Q: What chemical problem does this site pose for an antibody?

A: The target, a four helix bundle protein from Chitinophagaceae, presents a helical face that mixes aromatic side chains with both kinds of charge. A binder must cover the greasy patches while finding partners for the polar groups it buries. All structures and binding effects here are computed, not measured, and may be mistaken.

Q: These are the starting sequences.

Target: MFLKLNHQKLDVYDASQRLVFECYKLCKSLPPEERFGMISQVRRAALSIHLNISEGASRKSQTERKRYYEIARGSIVELDASLDVANSLNYIRKEDISDLGKAIIRCFQILSGLMR

Antibody variable domains: VH: EVQLQQSGPELVQPGASVKISCKTSGYPYPILRIHWVKQSHGKSLEWIGGIIPENGETSYKQSFKDKATLTVDKSSSTAYMELNSLTSEDSAVYYCATISFLYWGQGTLVTVSA VL: DILLTQSPAILSVSPGERVSFSCRASQSVNDNLHWFQQRINGSPRLLIEYASSSLSGIPSRFSGSGSGTDFTLTINSVESEDIADYYCQQTYSLPATFGSGTKLEIK

Structure prediction before any mutation:
Amino acid sequence: MFLKLNHQKLDVYDASQRLVFECYKLCKSLPPEERFGMISQVRRAALSIHLNISEGASRKSQTERKRYYEIARGSIVELDASLDVANSLNYIRKEDISDLGKAIIRCFQILSGLMR
Amino acid sequence: EVQLQQSGPELVQPGASVKISCKTSGYPYPILRIHWVKQSHGKSLEWIGGIIPENGETSYKQSFKDKATLTVDKSSSTAYMELNSLTSEDSAVYYCATISFLYWGQGTLVTVSA
Amino acid sequence: DILLTQSPAILSVSPGERVSFSCRASQSVNDNLHWFQQRINGSPRLLIEYASSSLSGIPSRFSGSGSGTDFTLTINSVESEDIADYYCQQTYSLPATFGSGTKLEIK
Repeated sequence: MFLKLNHQKLDVYDASQRLVFECYKLCKSLPPEERFGMISQVRRAALSIHLNISEGASRKSQTERKRYYEIARGSIVELDASLDVANSLNYIRKEDISDLGKAIIRCFQILSGLMR
Repeated sequence: EVQLQQSGPELVQPGASVKISCKTSGYPYPILRIHWVKQSHGKSLEWIGGIIPENGETSYKQSFKDKATLTVDKSSSTAYMELNSLTSEDSAVYYCATISFLYWGQGTLVTVSA
Repeated sequence: DILLTQSPAILSVSPGERVSFSCRASQSVNDNLHWFQQRINGSPRLLIEYASSSLSGIPSRFSGSGSGTDFTLTINSVESEDIADYYCQQTYSLPATFGSGTKLEIK
């Protein structure tokens, strides 16, 4: 039980760090005119995911941990929706962001497990 | 192009302490979570612990809790590992790694003279 | 701690052959099993994460499979640059642990 919890805390933090890294890499391929638009939104969502996971992982109360993890998971959904827009605008191709996609899925799965 | 640059080789006496540095670069935001790994000659890799740079929170493998101390200097993007009370059992190459072990430092050889 | 047992300790093969590396965990680690390559005098290099997910830039001849307790790394046609030690690692439970490694030699 505790070993599973400890692994989950380590795994979720590292997964969120990887996700932030992939998001910032994506932003380098977005056009400069999106600096205050889509780039800002992607970076904000990525930081929200990481910060809420970090805050939740530091909390002793299970209820408080779940609250922060729920906020982080919602920010992942927001991020994924932003990528749909970027794709529709032909800023990105889905095949060119497969590493980011894997990071999104992994982070979402880990958070969902932690909230059960 | 994330890079981890570790401090150079150390030759030390038994009972002494050593402090190994790991400087990160190539990431646009500050400090990345840093893992430390030991590799004794001819042996496998052993996780020592990790540090969350944002708040300084550490986790250690039980056998290293009294051996290693992990710290970070956020202003210089440098993580440190101090090993105390060195014995010949501590002679090894020590690595730092980050972003889920995706990027590794070049390793720091520590040799404790007999 | 979760023990990872790698077998065999040494694989000796000819260029072009298919090789498989085995890693067995002492308890289920789901898919949280990763594979590293370490060439002589080099740092570990992540090849496969989460059992079967290849990193960008890793040659397609490398693949991973398995879940739970039994995992396999495969090189479908060995090249001379593949001479290295290969390690599995689990990150399912603290502390993270590594296998003892398998040395790949080319005849």

How do we refer to residues and compare candidates?

A: H: marks the heavy chain, L: the light chain, and unprefixed residues belong to the target. Numbering runs sequentially along each chain. Each candidate is built from and compared with the reference, the best design so far.

Q: Do H: arginine 33 to glutamate and L: leucine 94 to phenylalanine weaken the interaction?

A: Yes, the predicted interaction is far weaker, with no reliable bound structure. In the reference, H:Arg33 in CDR-H1 forms a salt bridge with Asp14 and rests against Leu10 and Tyr13, while L:Leu94 touches Asn6 and Leu10. Glutamate would plausibly repel Asp14, though the bulkier phenylalanine may contribute.

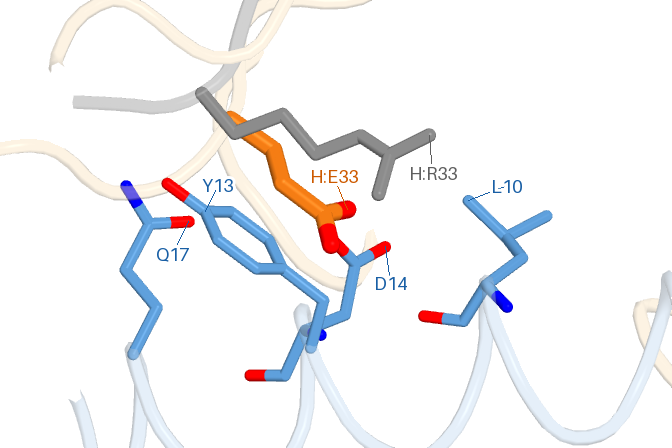
H: arginine 33 to glutamate, overlaid on the reference pose near Tyr13 and Asp14, with the old side chain gray, the new orange and target residues blue. Dashes in these pictures mark polar contacts in a single prediction; the text counts only contacts that most of the models share.

Q: Does a candidate with H: isoleucine 99 to leucine and L: tyrosine 50 to asparagine gain or lose affinity?

A: Neither; predicted affinity is conserved, and the reference stays. H:Leu99 in CDR-H3 keeps Arg18 and Phe21 and adds Gln17. L:Asn50 trades the tyrosine's hydrogen bond to Asp11 for one to Arg106, so gains and losses may cancel.

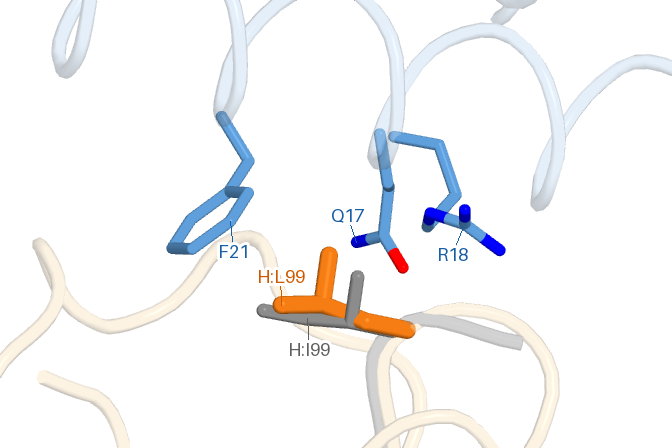
H: isoleucine 99 to leucine beside Gln17, Arg18 and Phe21.

Q: Do H: leucine 32 to isoleucine and L: serine 53 to glycine favour or disfavour binding?

A: They are predicted to do neither, so neither is kept. H:Ile32 only grazes Gln17, which leucine lay against, and L:Gly53 gives up a marginal contact with Lys102. A new hydrogen bond from L:Ser54 to Lys102 may compensate.

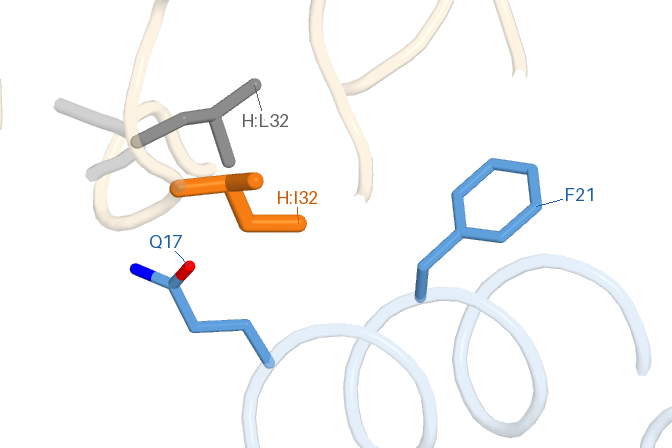
H: leucine 32 to isoleucine near Gln17 and Phe21.

Q: With L: asparagine 32 to tyrosine and L: leucine 55 to tyrosine, does the candidate hold on as well as before?

A: Yes, and even better in the prediction, so it becomes the reference. Both old side chains hardly reached the target. Now L:Tyr32 in CDR-L1 lies against Asp11, while L:Tyr55 in CDR-L2 meets Asp99 and hydrogen-bonds to Glu22 and Lys25. Tyrosine's reach and hydroxyl seem suited to this charged surface.

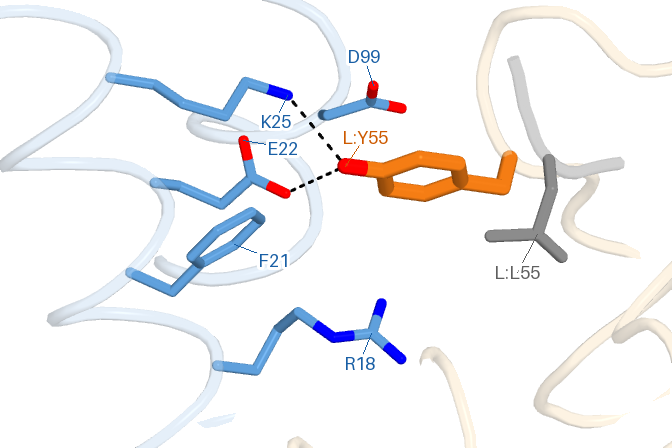
L: leucine 55 to tyrosine among Glu22, Lys25 and Asp99.

Q: Would H: tyrosine 29 to phenylalanine and L: tyrosine 55 to leucine make the binder better?

A: Probably not; it looks worse in the model. H:Phe29 slips away from Val20 and Tyr24, and L:Leu55 cannot hydrogen-bond to Glu22 or Lys25. Either loss could be responsible, and both tyrosines stay.

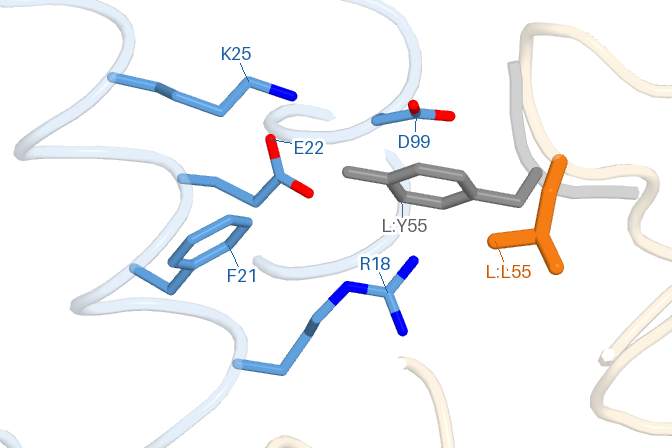
L: tyrosine 55 to leucine near Glu22, Lys25 and Asp99.

Q: Do H: proline 30 to asparagine, H: proline 53 to arginine and H: serine 100 to glutamine weaken the interaction?

A: No, the predicted interaction tightens, and all three mutations enter the reference. H:Ser100 bonded to the backbone of Asp14; the longer H:Gln100 lies against Asp14 and hydrogen-bonds to Arg18. H:Asn30 only brushes Tyr13, and H:Arg53 makes no lasting contact. Still, removing prolines may let the loops settle, since H:Ile31 now reaches Gln17 and the H:Leu32 backbone bonds to Tyr13.

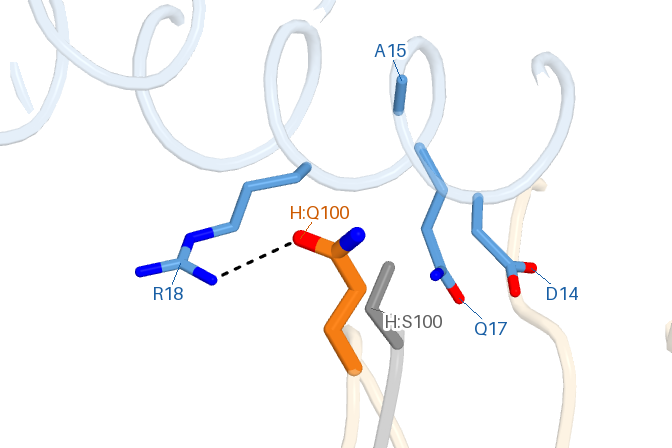
H: serine 100 to glutamine beside Asp14 and Arg18.

Q: Does a candidate with H: proline 28 to asparagine and H: arginine 33 to leucine gain or lose affinity?

A: It loses predicted affinity. H:Asn28 hydrogen-bonds to Tyr24, where proline simply packed. H:Leu33 covers Leu10, Tyr13 and Asp14 but cannot form the salt bridge, suggesting that hydrophobic contact does not replace the charge.

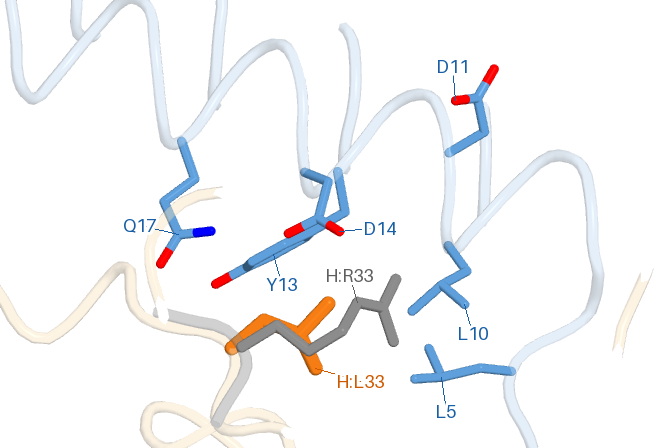
H: arginine 33 to leucine against Leu10, Tyr13 and Asp14.

Q: Do H: isoleucine 99 to leucine and L: tyrosine 92 to arginine favour or disfavour binding?

A: They favour predicted binding, and both join the reference. H:Leu99 adds Gln17 to the Phe21 contact. In CDR-L3, L:Arg92 bonds through its backbone to His7, where tyrosine had no stable contact. The same leucine appeared in an earlier neutral pair, so the gain may depend on the arginine or the changed surroundings.

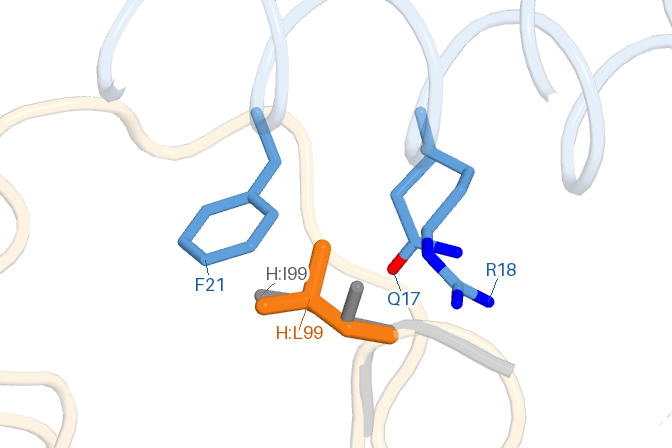
H: isoleucine 99 to leucine against Gln17 and Phe21.

Q: With H: arginine 33 to phenylalanine, H: serine 59 to glycine and H: leucine 102 to glutamate, does the candidate hold on as well?

A: No, it is predicted to hold on far less well, and no convincing complex emerges. H:Ser59 and H:Leu102 made only glancing contacts, so suspicion falls on losing the salt bridge to Asp14. A new charge near Phe21 could also hurt.

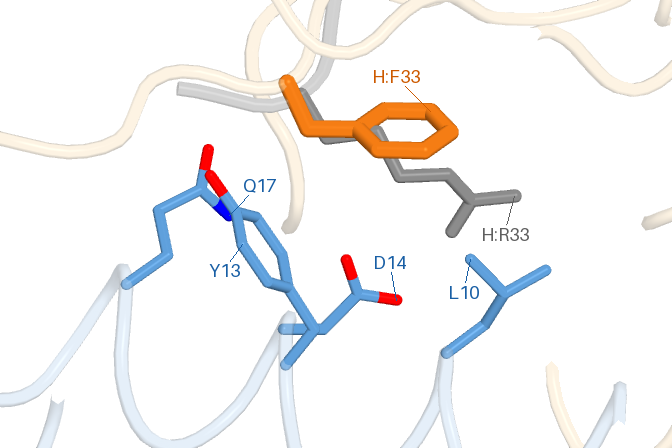
H: arginine 33 to phenylalanine, overlaid on the reference pose near Tyr13 and Asp14.

Q: Would H: leucine 99 to tryptophan and H: leucine 102 to isoleucine make the binder better?

A: Probably not; the prediction is far worse. H:Trp99 keeps Phe21 but loses Gln17, although H:Ile102 settles against Arg18. Hydrogen bonds from H:Tyr27 to the Phe21 backbone and from L:Tyr55 to Glu22 disappear, so the large ring may push its neighbours out of place.

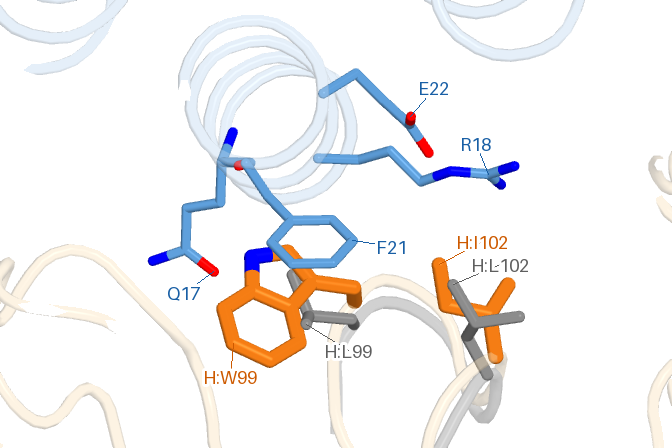
H: leucine 99 to tryptophan and H: leucine 102 to isoleucine near Gln17, Arg18 and Phe21.

Q: Do H: leucine 32 to isoleucine and L: leucine 94 to asparagine weaken the interaction?

A: Yes, they weaken the modelled interaction. H:Ile32 loses the backbone hydrogen bond to Tyr13, and L:Asn94 retains just a faint touch on Leu10. Isoleucine was tolerated before that bond formed, so its branched shape may suit the present loop less well.

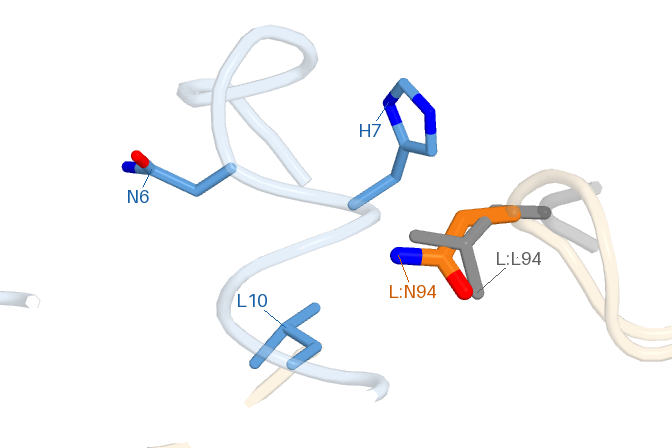
L: leucine 94 to asparagine near Asn6, His7 and Leu10.

Q: Does a candidate with H: tyrosine 103 to tryptophan and L: glutamate 49 to aspartate gain or lose affinity?

A: It is expected to lose affinity. H:Trp103 only skims Phe21, which tyrosine rested against. In the framework, L:Asp49 preserves the salt bridge with Arg18, but H:Gln100 loses its bond to that arginine. Both aromatic fit and the acid's length may matter.

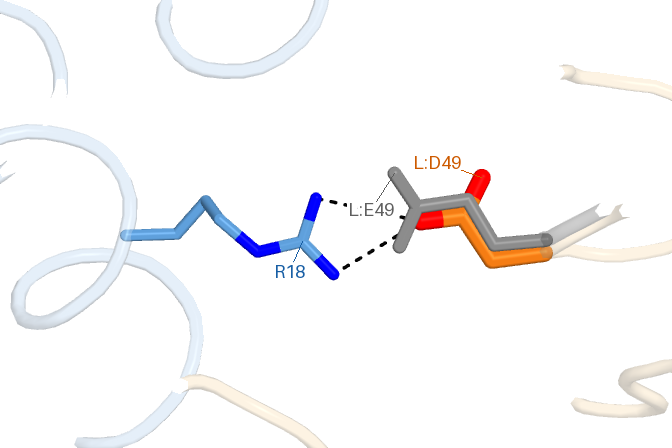
L: glutamate 49 to aspartate beside Arg18.

Q: Do H: leucine 32 to threonine, L: tyrosine 50 to leucine and L: tyrosine 55 to tryptophan favour or disfavour binding?

A: They strongly disfavour predicted binding, leaving no dependable pose. The old residues contacted Tyr13, Arg106, and Glu22 and Lys25, respectively. Tryptophan lacks the hydroxyl that L:Tyr55 offers that charged pair, but the cause cannot be isolated.

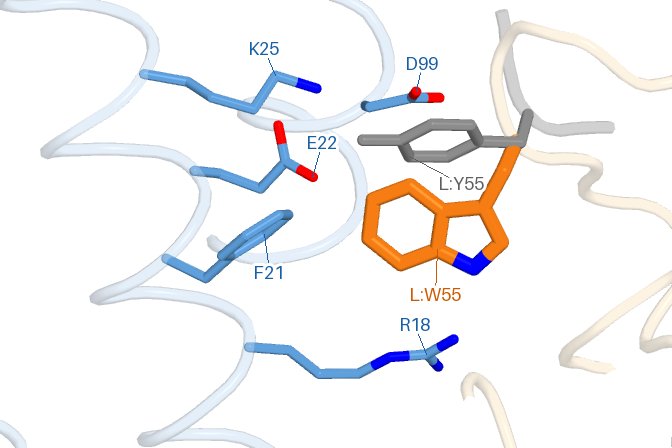
L: tyrosine 55 to tryptophan near Arg18, Glu22, Lys25 and Asp99.

Q: With H: isoleucine 31 to valine, L: glutamate 49 to arginine and L: tyrosine 55 to leucine, does the candidate hold on as well?

A: No, its predicted hold is far poorer, with no trustworthy placement. L:Arg49 would face Arg18 with a like charge, and L:Leu55 again removes the hydroxyl. Valine also shortens H:Ile31, which fits against Gln17, Val20 and His50.

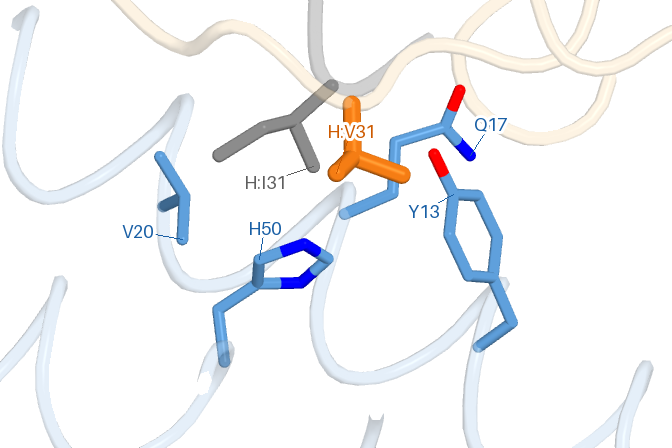
H: isoleucine 31 to valine, overlaid on the reference pose near Gln17, Val20 and His50.

Q: Would H: tyrosine 29 to phenylalanine and H: glutamate 54 to alanine make the binder better?

A: Probably not; it looks far worse in the model. H:Phe29 keeps Tyr24 but loses Val20. In CDR-H2, H:Ala54 cannot make the glutamate's hydrogen bonds to Tyr13 and His50, which likely help anchor that loop.

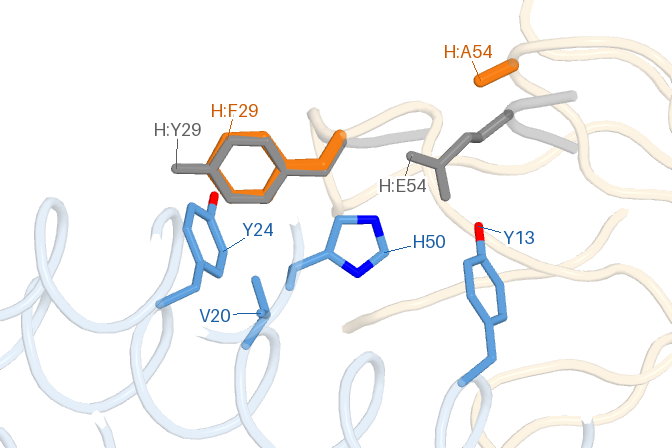
H: tyrosine 29 to phenylalanine and H: glutamate 54 to alanine near Tyr13, Val20, Tyr24 and His50.

Q: Do H: serine 59 to lysine and H: tyrosine 103 to glutamate weaken the interaction?

A: Yes, the computed interaction is far weaker. H:Lys59 reaches Leu10, which serine hardly did, but H:Glu103 abandons Phe21. A carboxylate is probably a poor substitute for a ring beside that hydrophobic residue.

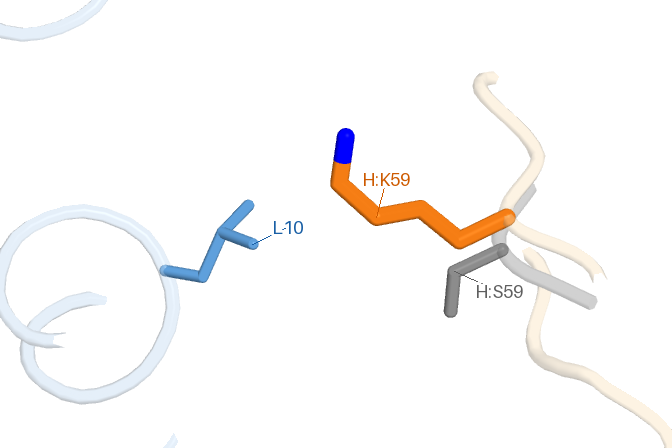
H: serine 59 to lysine beside Leu10.

Q: Does a candidate with H: glutamate 54 to arginine and L: tyrosine 32 to serine gain or lose affinity?

A: It loses affinity in the prediction. H:Arg54 forfeits the bonds to Tyr13 and His50, plausibly because arginine donates hydrogen bonds where glutamate accepts them. L:Ser32 seems too short to reproduce the tyrosine's packing and hydrogen bond with Asp11.

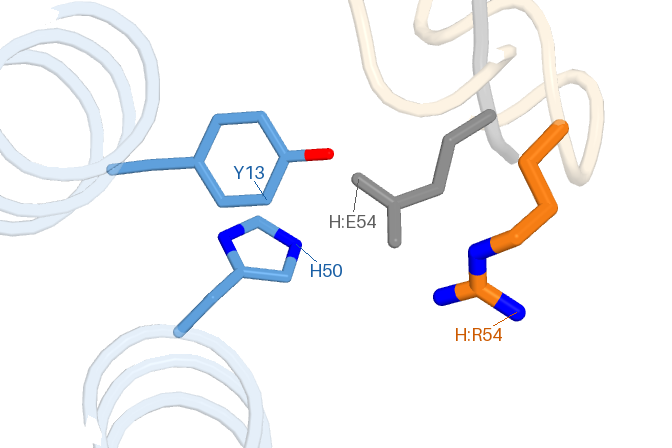
H: glutamate 54 to arginine near Tyr13 and His50.

Q: Do H: leucine 99 to methionine, H: glutamine 100 to tyrosine and L: serine 54 to leucine favour or disfavour binding?

A: They strongly disfavour modelled binding. H:Met99 adds contact with Arg18, L:Leu54 keeps the backbone bond to Lys102, and H:Tyr100 swaps a bond to Arg18 for one to Asp11. These contacts hardly explain so large a drop, though H:Tyr27 also loses its Phe21 backbone bond and its contact with Tyr24.

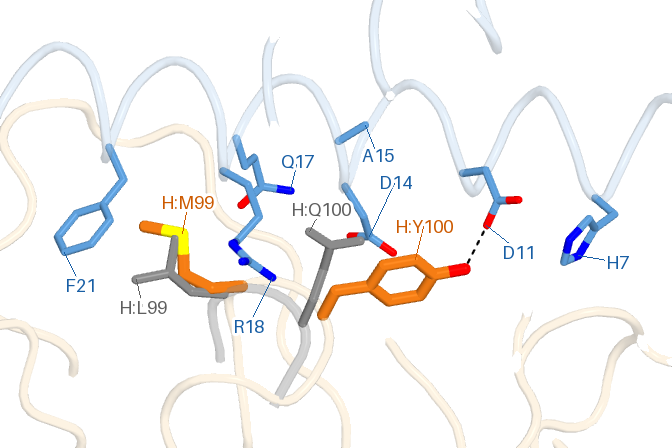
H: glutamine 100 to tyrosine and H: leucine 99 to methionine near Asp11, Asp14, Arg18 and Phe21.

Q: Which design comes out best overall?

A: The standing reference, which has a confidently modelled interface and is predicted to bind far better than the start. It carries H:Asn30, H:Arg53, H:Leu99, H:Gln100, L:Tyr32, L:Tyr55 and L:Arg92.

Its sequence: VH: EVQLQQSGPELVQPGASVKISCKTSGYPYNILRIHWVKQSHGKSLEWIGGIIRENGETSYKQSFKDKATLTVDKSSSTAYMELNSLTSEDSAVYYCATLQFLYWGQGTLVTVSA VL: DILLTQSPAILSVSPGERVSFSCRASQSVNDYLHWFQQRINGSPRLLIEYASSSYSGIPSRFSGSGSGTDFTLTINSVESEDIADYYCQQTRSLPATFGSGTKLEIK

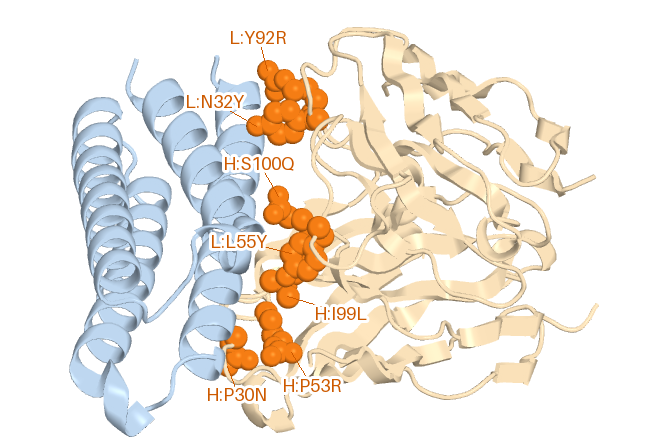
The final complex, with the target pale blue, the binder pale orange and side chains that differ from the start as orange spheres.

Q: What does this target want from a binder?

A: Every candidate combines mutations, so single preferences are inferences. The predictions favour complementary charges: H:Arg33 against Asp14, L:Glu49 against Arg18, and the untested L:Asp31 against Arg106. They favour polar side chains with reach, namely L:Tyr55 to Glu22 and Lys25, L:Tyr32 to Asp11, H:Glu54 to Tyr13 and His50, and H:Gln100 to Arg18. Around Val20, Phe21 and Tyr24, they favour the tyrosines at H:27, H:29 and H:103, with medium aliphatic side chains at H:31 and H:99.

They argue against removing or reversing those charges, stripping the hydroxyl from H:Tyr29 or L:Tyr55, placing an acid beside Phe21, and introducing tryptophan at H:99, H:103 or L:55.